Q: How does a nanobody grip a mostly helical surface where greasy leucines and valines lie among small serines and long, positively charged side chains? That is the problem posed by this site on an HPt domain-containing protein from Pseudomonadota.

The target is: MSEPQNPGSPGATPPSAPAGLDAVALGRLRELDPDGRHGVLQRVLTAFETSLSRMLVQLAAEREGGNAAVVAGVAHTLKSSSASVGALELARACAEVEHRLRTGEPGSLGGDIERLTLAGESALATVRAMLRP

The starting nanobody is: QVQLVETGGGLVQPGGSLKLSCAASGSISSFAKMGWYRQAPGKQRELVATMVGGVAIISEDSVKGRFTISRDNAKNTVYLQMNSLKPEDTAVYYCNAQSFGGGYSDYWGQGTQVTVSS

Predicted complex (target, then binder):
């Protein structure tokens, strides 16, 4: 057993390659369209790619003297949409940034934007690779 | 604790309309998926319509063109507008929501009866 300690996603403990989307989340999308005839996976990934692309532009616009409310709104929206496609690292980042901004915990808006941007760009690359095999 | 509360079911004549509503309450403030399944007597539960990632997924069977799903994310509420109802739509309609935070959990409502009969 080359991968006995990681019974989760196929491929076991992944190396540092671009993080894949969570297999359980993708499996639940496939269950909505078991024979693939309705294109559910493609439609959901395409919608996510479009929304994420737009929100990364929004985050970039807030980089200098940005508006915390805009950043919190982006985090709120991406939290649920990233979870829907299994982009779980982005979902976690969104939840943590939204929480920090709502509660006023120590940190910086610039740091929030950088974290969301890095996680978002990684998720975007993964989704684009899946959409264009 | 998550609670899904369905409303809007009832008795309607063929050709009529109903609007189902499902509101989620409790400790979870966002869901990756919210939608509707139905189960007619003696049949397996089947997908009617769901919203996932901002995308409406509607059964291609007899409901396409007649049913519309919408979602209010701020209220954690999903709606099913059912038009041109037929006796074949008679079923218990169940709200379903899925969260993905920390793990995957399915939540189901108690169901609301829709009866289409003359």
């Amino acid at each position: 057993m080359s991968e006995p300690q990681n019974p989760g996603s196929p491929g076991a403990t992944p190396p540092s390659a671009p993080a894949g989307l969570d297999a359980v989340a993708l499996g639940r999308l496939r269950e909505l369209d078991p024979d693939g005839r309705h294109g559910v996976l493609q439609r959901v990934l395409t919608a996510f790619e479009t929304s994420l692309s737009r929100m990364l532009v929004q985050l970039a616009a807030e980089r200098e003297g940005g508006n915390a409310a805009v950043v919190a709104g982006v985090a709120h929206t991406l939290k649920s949409s990233s979870a829907s496609v299994g982009a779980l690292e982005l979902a976690r980042a969104c939840a943590e940034v939204e929480h920090r901004l709502r509660t006023g915990e120590p940190g910086s808006l610039g740091g929030d934007i950088e974290r969301l941007t890095l996680a978002g760009e990684s998720a975007l690359a993964t989704v684009r690779a899946m959409l264009r095999p | 604790q998550v609670q899904l509360v369905e409303t809007g079911g009832g008795l309607v004549q063929p050709g009529g309309s109903l609007k189902l509503s499902c509101a989620a309450s409790g400790s979870i403030s966002s869901f990756a998926k919210m939608g509707w399944y139905r189960q007619a007597p003696g049949k397996q539960r089947e997908l009617v319509a769901t919203m996932v990632g901002g995308v409406a997924i509607i059964s291609e069977d007899s409901v396409k063109g007649r049913f519309t799903i919408s979602r209010d994310n701020a209220k954690n509420t999903v709606y099913l507008q059912m038009n041109s109802l037929k006796p074949e739509d008679t079923a218990v309609y169940y709200c379903n929501a899925q969260s993905f935070g920390g793990g995957y959990s399915d939540y189901w409502g108690q169901g609301t009866q829709v009866t289409v009969s003359s």

A: It has to cover the nonpolar patches without burying polar groups that lack partners. All structures and binding outcomes here are predicted rather than measured. Numbering is sequential along each chain, not by an antibody scheme. Substitutions are always in the binder, and each variant is compared with the reference, the best design so far.

Q: Does A32I/F100N make this binder stickier to the target?

A: No, it is predicted to be less sticky. In CDR1, A32 touches target A83 and makes a backbone hydrogen bond to target S84. I32 merely rests against that serine, and binder G53 loses its bond to it too. In CDR3, N100 still meets target A83, but offers less nonpolar surface than phenylalanine. Either substitution could be responsible.

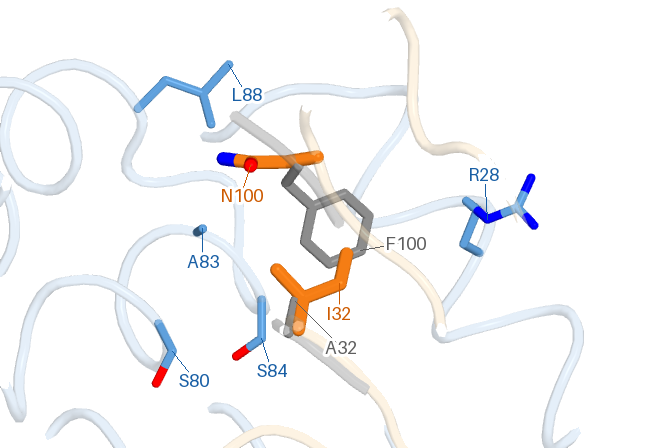
A32I/F100N near target R28, A83 and S84, with old side chains gray, new ones orange and target residues blue. In every panel, a dashed line is a polar contact in that particular model; the description keeps to bonds found in a majority of the models.

Q: How does I57Q/Y104A change binding?

A: It sharply erodes predicted binding. In the reference, I57 in CDR2 covers target V40, while Y104 in CDR3 lies across target V24, A25 and R28. The variant cannot be placed reliably, so the loss of these largely nonpolar contacts is only a plausible explanation.

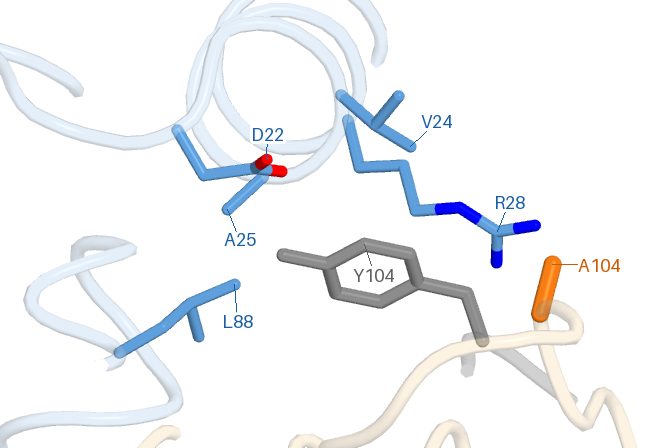
Y104A near target V24, A25 and R28, with the variant laid onto the earlier design's pose.

Q: Can I order S29D/G53L without worrying about losing binding?

A: Yes, binding is expected to improve, and this becomes the reference. Binder S29 only grazes target K79, whereas D29 hydrogen-bonds to target H76. In CDR2, L53 trades glycine's backbone bond to target S84 for packing against target S81. The pose shifts, moving binder V52 from target L29 to V44, while binder A32 loses its bond to target S84 and binder Q98 leaves target R28. The new contacts apparently outweigh those losses, though neither substitution can take sole credit.

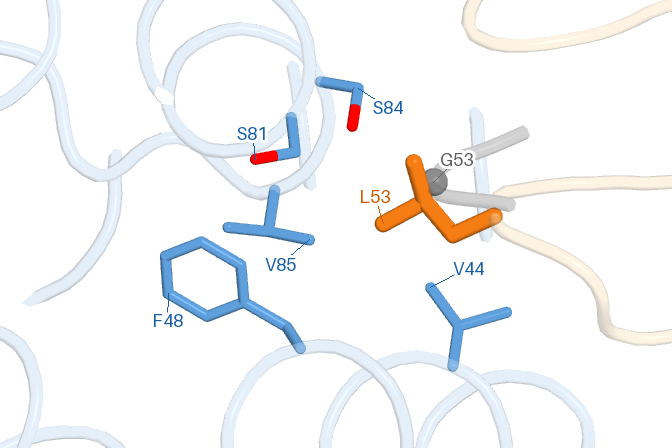
G53L beside target V44, F48, S81 and S84.

Q: True or false: relative to the reference, F100Y/S105Y would favor binding.

A: True, by prediction, and both carry forward. Y100 keeps the ring contacts with target A83 and S84 and now hydrogen-bonds to target R28. Binder D29 also gains a salt bridge to target K79. Position 105 has no lasting contact before or after, so Y100 is the likelier contributor, although it is not tested alone.

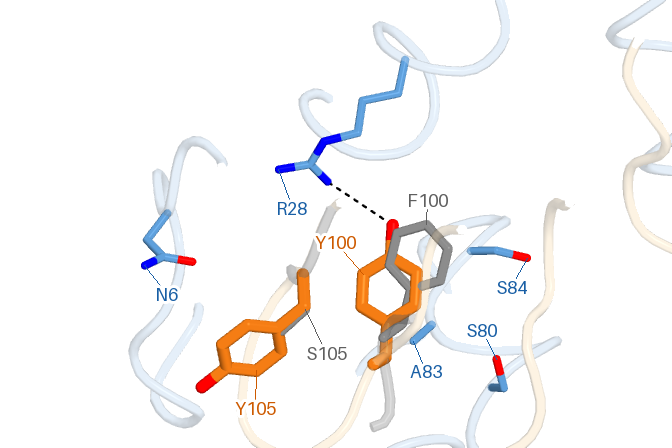
F100Y/S105Y with target R28, A83 and S84, the old binder laid onto the new pose.

Q: Is the binder stickier with L53E/Y104F?

A: No, it is modelled as about equally sticky, so the reference stays. L53 touches target V44 and S81, while E53 lies against target A47 and F48 and hydrogen-bonds to S81. F104 extends the ring's contact from target R28 to V24 and A25, and binder Q98 and D106 regain their contacts with that arginine. The cost of stripping water from glutamate may offset these gains.

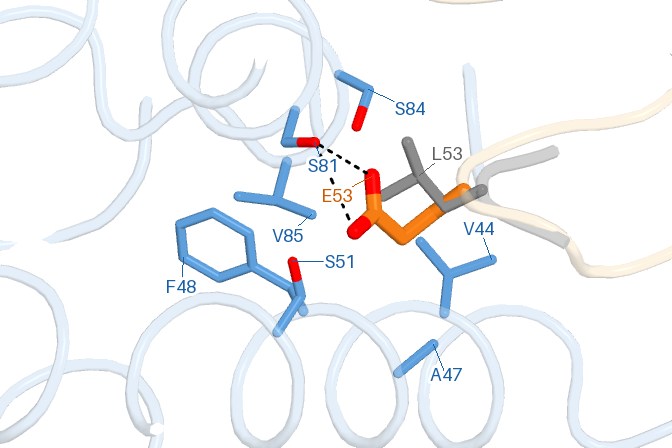
L53E among target V44, A47, F48 and S81.

Q: Briefly, what does S30Q/V55W do to binding?

A: It erodes computed binding severely. Q30 loses serine's faint contact with target H76 and S80. V55 sits on target R43 and V44, but W55 spreads over target V44, A47, F48, S81 and V85 and hydrogen-bonds to S84, with the binder in a different pose. Tryptophan may be too bulky for the original arrangement, however many contacts it makes itself.

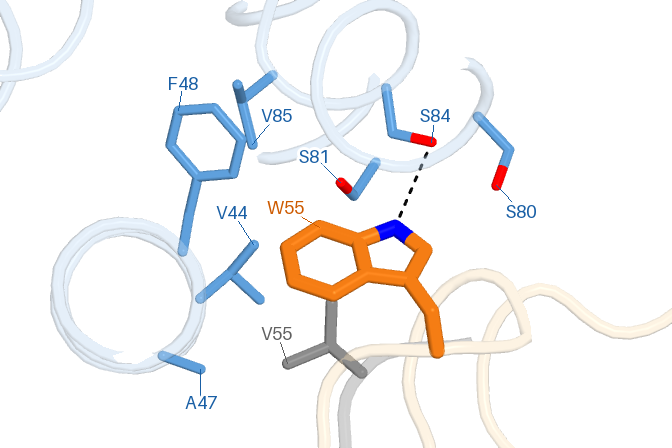
V55W with target V44, F48, S81 and S84, the old binder laid onto the new pose.

Q: Could I order Y100I/G102S and expect to keep binding?

A: No, a large drop is predicted. I100 gives up the hydrogen bond to target R28 and settles among target L29, L32, V44 and S84. As the pose shifts, binder G101 and S102 make new backbone bonds to target R28 and A83, respectively. However, binder D29 loses its salt bridge, and binder T50 and V52 leave target L32 and V44. CDR3 seems to gain its new seat at the other loops' expense.

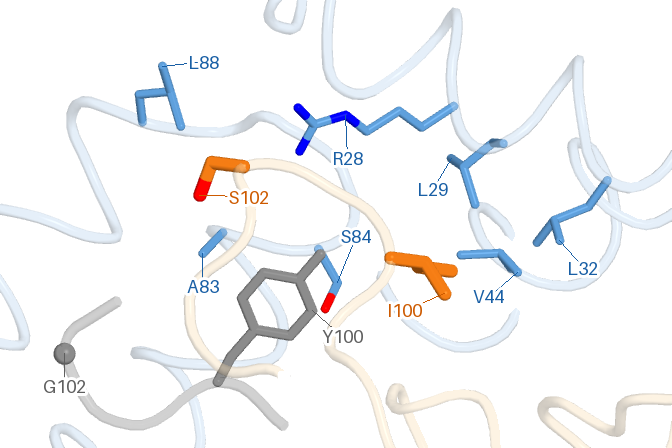
Y100I/G102S with target L29, L32, A83 and S84, the old binder laid onto the new pose.

Q: True or false: Y100F/G103D would favor binding.

A: False; it is predicted to disfavor binding strongly. F100 still touches target R28 and S84, but loses the hydrogen bond. D103 replaces a glycine with no stable contact and only brushes target K79, which loses its salt bridge to binder D29. The shifted pose brings binder F31 onto target T77 and S81, apparently without compensating. The missing hydroxyl or a less flexible loop could be to blame.

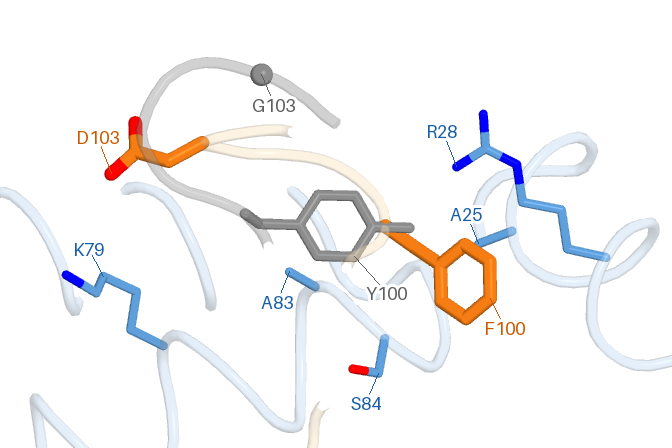
Y100F/G103D with target R28, K79 and S84, the old binder laid onto the new pose.

Q: Does Y100T/G102L make it stickier?

A: No, less sticky in the prediction. T100 touches target S80 in place of tyrosine's contacts with target R28, A83 and S84, and L102 scarcely reaches target L88 and A91. Binder D106 gains a salt bridge to target R28, while binder E60 loses a hydrogen bond to target H38. Threonine is probably too small to replace the ring, though losing the glycine may also matter.

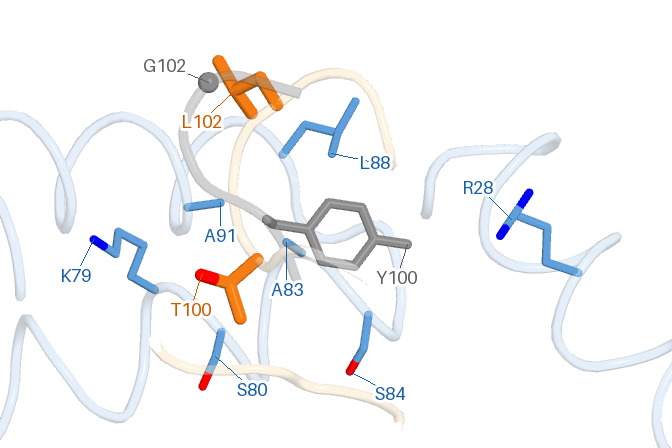
Y100T/G102L near target R28, S80, L88 and A91.

Q: Explain how Y104H/D106N changes binding.

A: It weakens predicted binding. Y104 leans on target R28, whereas H104 finds no steady partner. Position 106 has none in either design, though removing its negative charge could lessen attraction to this basic site. In the framework, binder D61 gains a salt bridge to target R37 as binder E60 loses its bond to target H38.

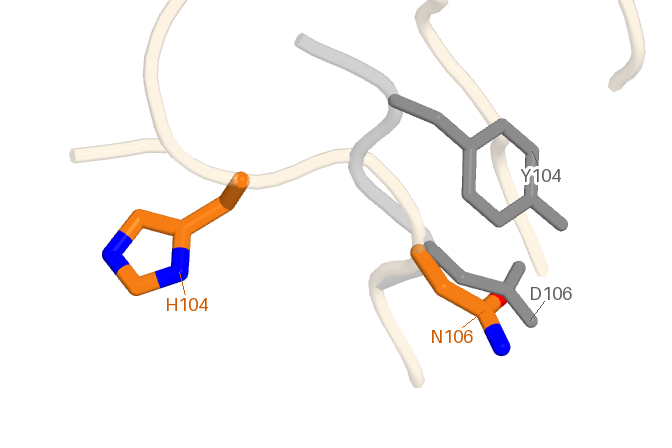
Y104H/D106N with the old binder laid onto the new pose and no target residue close enough to draw.

Q: Is L53F/Y100F safe to order, as far as binding goes?

A: No, binding is expected to fall steeply. F53 adds target A47 and F48 to leucine's contacts. F100 lies against target A25, R28, L29 and S84, with a backbone bond to the arginine. Yet the pose shifts and binder D29 loses its salt bridge to target K79. Both also happen with Y100F/G103D, suggesting that tyrosine's hydroxyl helps position the binder.

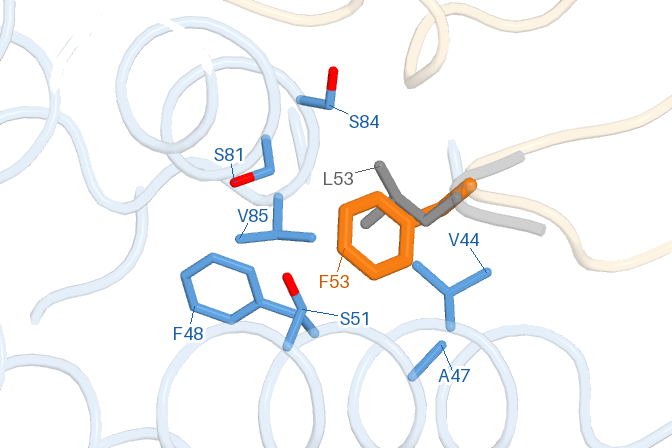
L53F beside target V44, A47, F48 and S81.

Q: True or false: A32N/G101V would favor binding over the reference.

A: True, according to the prediction, and this is the new reference. A32 only skims target S80 and S84, but N32 hydrogen-bonds to both, including the backbone of S80. An amide can donate and accept hydrogen bonds, which plausibly suits these serines. V101 rests on target K79 and S80, where glycine has no steady contact. The pose shifts, adding contact between binder L53 and target S84, and the framework swaps its bond to target H38 for a salt bridge from binder D61 to target R37. The two substitutions share the credit.

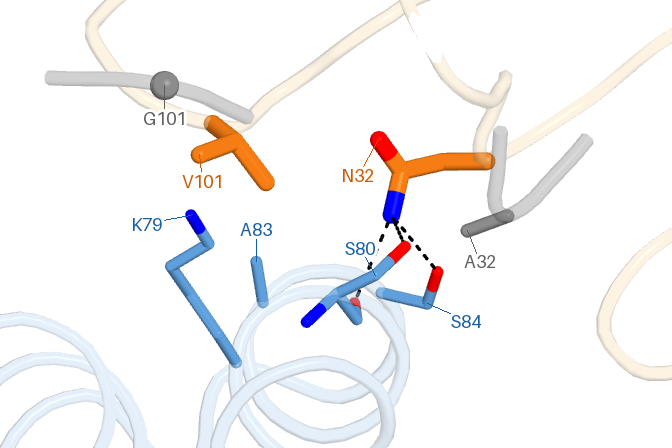
A32N/G101V against target K79, S80, A83 and S84.

Q: Would K33I/A56P give a stickier binder?

A: No, a less sticky one is predicted. K33 lies against target L32, probably through its long hydrocarbon stem, whereas I33 only grazes target S84. P56 keeps alanine's backbone bond to target R43. In the shifted pose, binder N32 loses its bond to target S84, binder L53 leaves target F48 and S84 for V44, and binder D29 approaches the like-charged target E98.

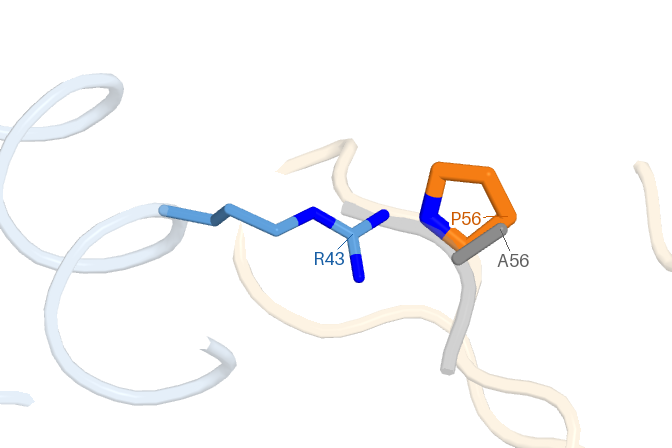
A56P next to target R43.

Q: What is the effect of S30D/K33I on binding?

A: It greatly erodes modelled binding. D30, like the serine before it, makes only glancing contact, here with target H76, K79 and S80. I33 loses target L32, and binder N32 and L53 again lose their hold on target S84 and, for the leucine, F48. The repetition points toward K33I, without isolating it.

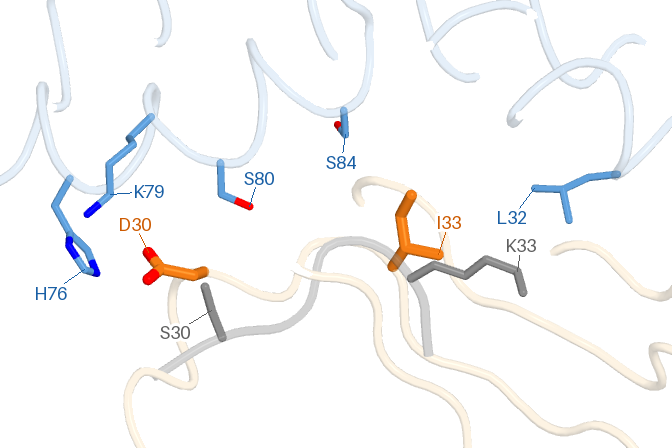
S30D/K33I with target L32, H76, K79 and S80.

Q: Can I order D29S/L53F without risking binding?

A: No, predicted binding drops heavily. S29 loses aspartate's hydrogen bond to target H76. F53 keeps target F48 and S81 but exchanges S84 for A47 and S51. Binder I57 also slips off target L32, and binder V101 off target S80. A lost polar anchor and an oversized ring may both contribute.

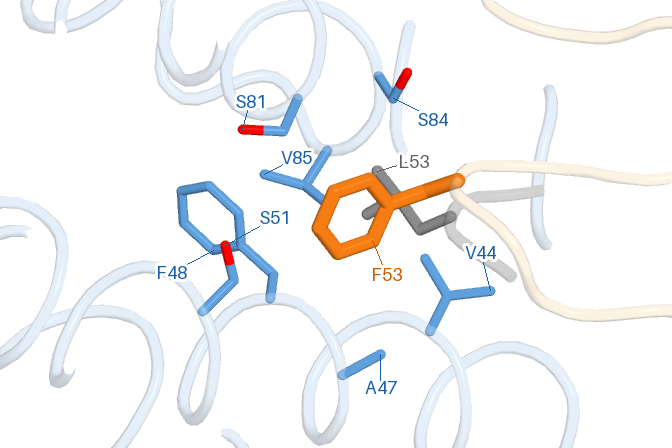
L53F near target A47, F48, S51 and S81.

Q: True or false: A56P/S99N would favor binding.

A: False; computed binding is essentially unaffected, and the reference stays. P56 preserves the backbone bond to target R43, and position 99 has no stable contact either way. Proline's apparent harmlessness here strengthens the case against K33I in K33I/A56P.

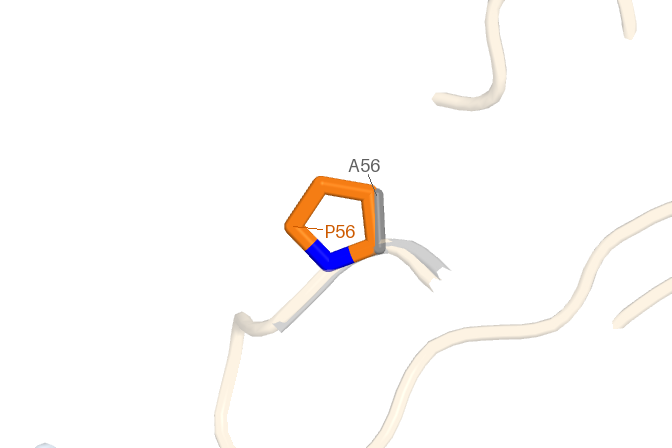
A56P, with no target residue close enough to draw.

Q: Which design comes out best overall?

A: The one carrying S29D/A32N/G53L/F100Y/G101V/S105Y. It is predicted to bind far better than the start, with a confidently modelled interface.

Its sequence is: QVQLVETGGGLVQPGGSLKLSCAASGSIDSFNKMGWYRQAPGKQRELVATMVLGVAIISEDSVKGRFTISRDNAKNTVYLQMNSLKPEDTAVYYCNAQSYVGGYYDYWGQGTQVTVSS

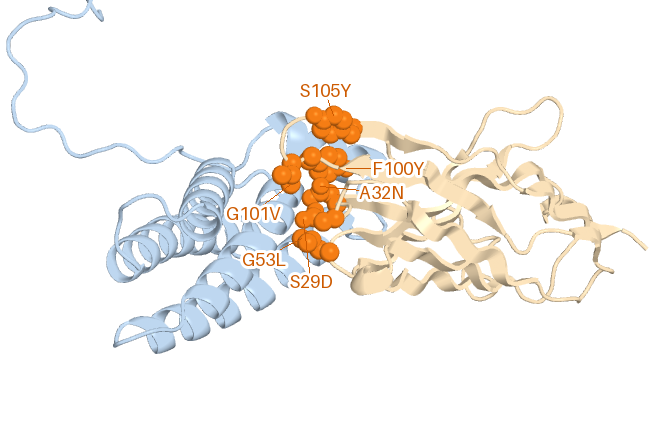
The whole final complex, with the target pale blue, the binder pale orange and side chains that differ from the start as orange spheres.

Q: So what does this target want from a binder?

A: The predictions favor polar partners in CDR1: aspartate at 29 for target H76, and asparagine at 32 for target S80 and S84. Framework D61 pairs with target R37. Binder K33, T50, V52, L53, V55 and I57 cover the nonpolar stretch of target L32, V40, V44 and F48, while position 56 bonds to target R43 through its backbone. In CDR3, they favor tyrosine at 100 against target R28, A83 and S84, valine at 101 against target K79 and S80, and tyrosine or phenylalanine at 104 beside target R28.

They argue against large aromatics at 53 or 55, isoleucine at 33, and replacing Y100, G102 or G103. Because the substitutions come in pairs, each preference is an inference. Extra contacts at one position often accompany weaker predicted binding when the other loops lose their grip.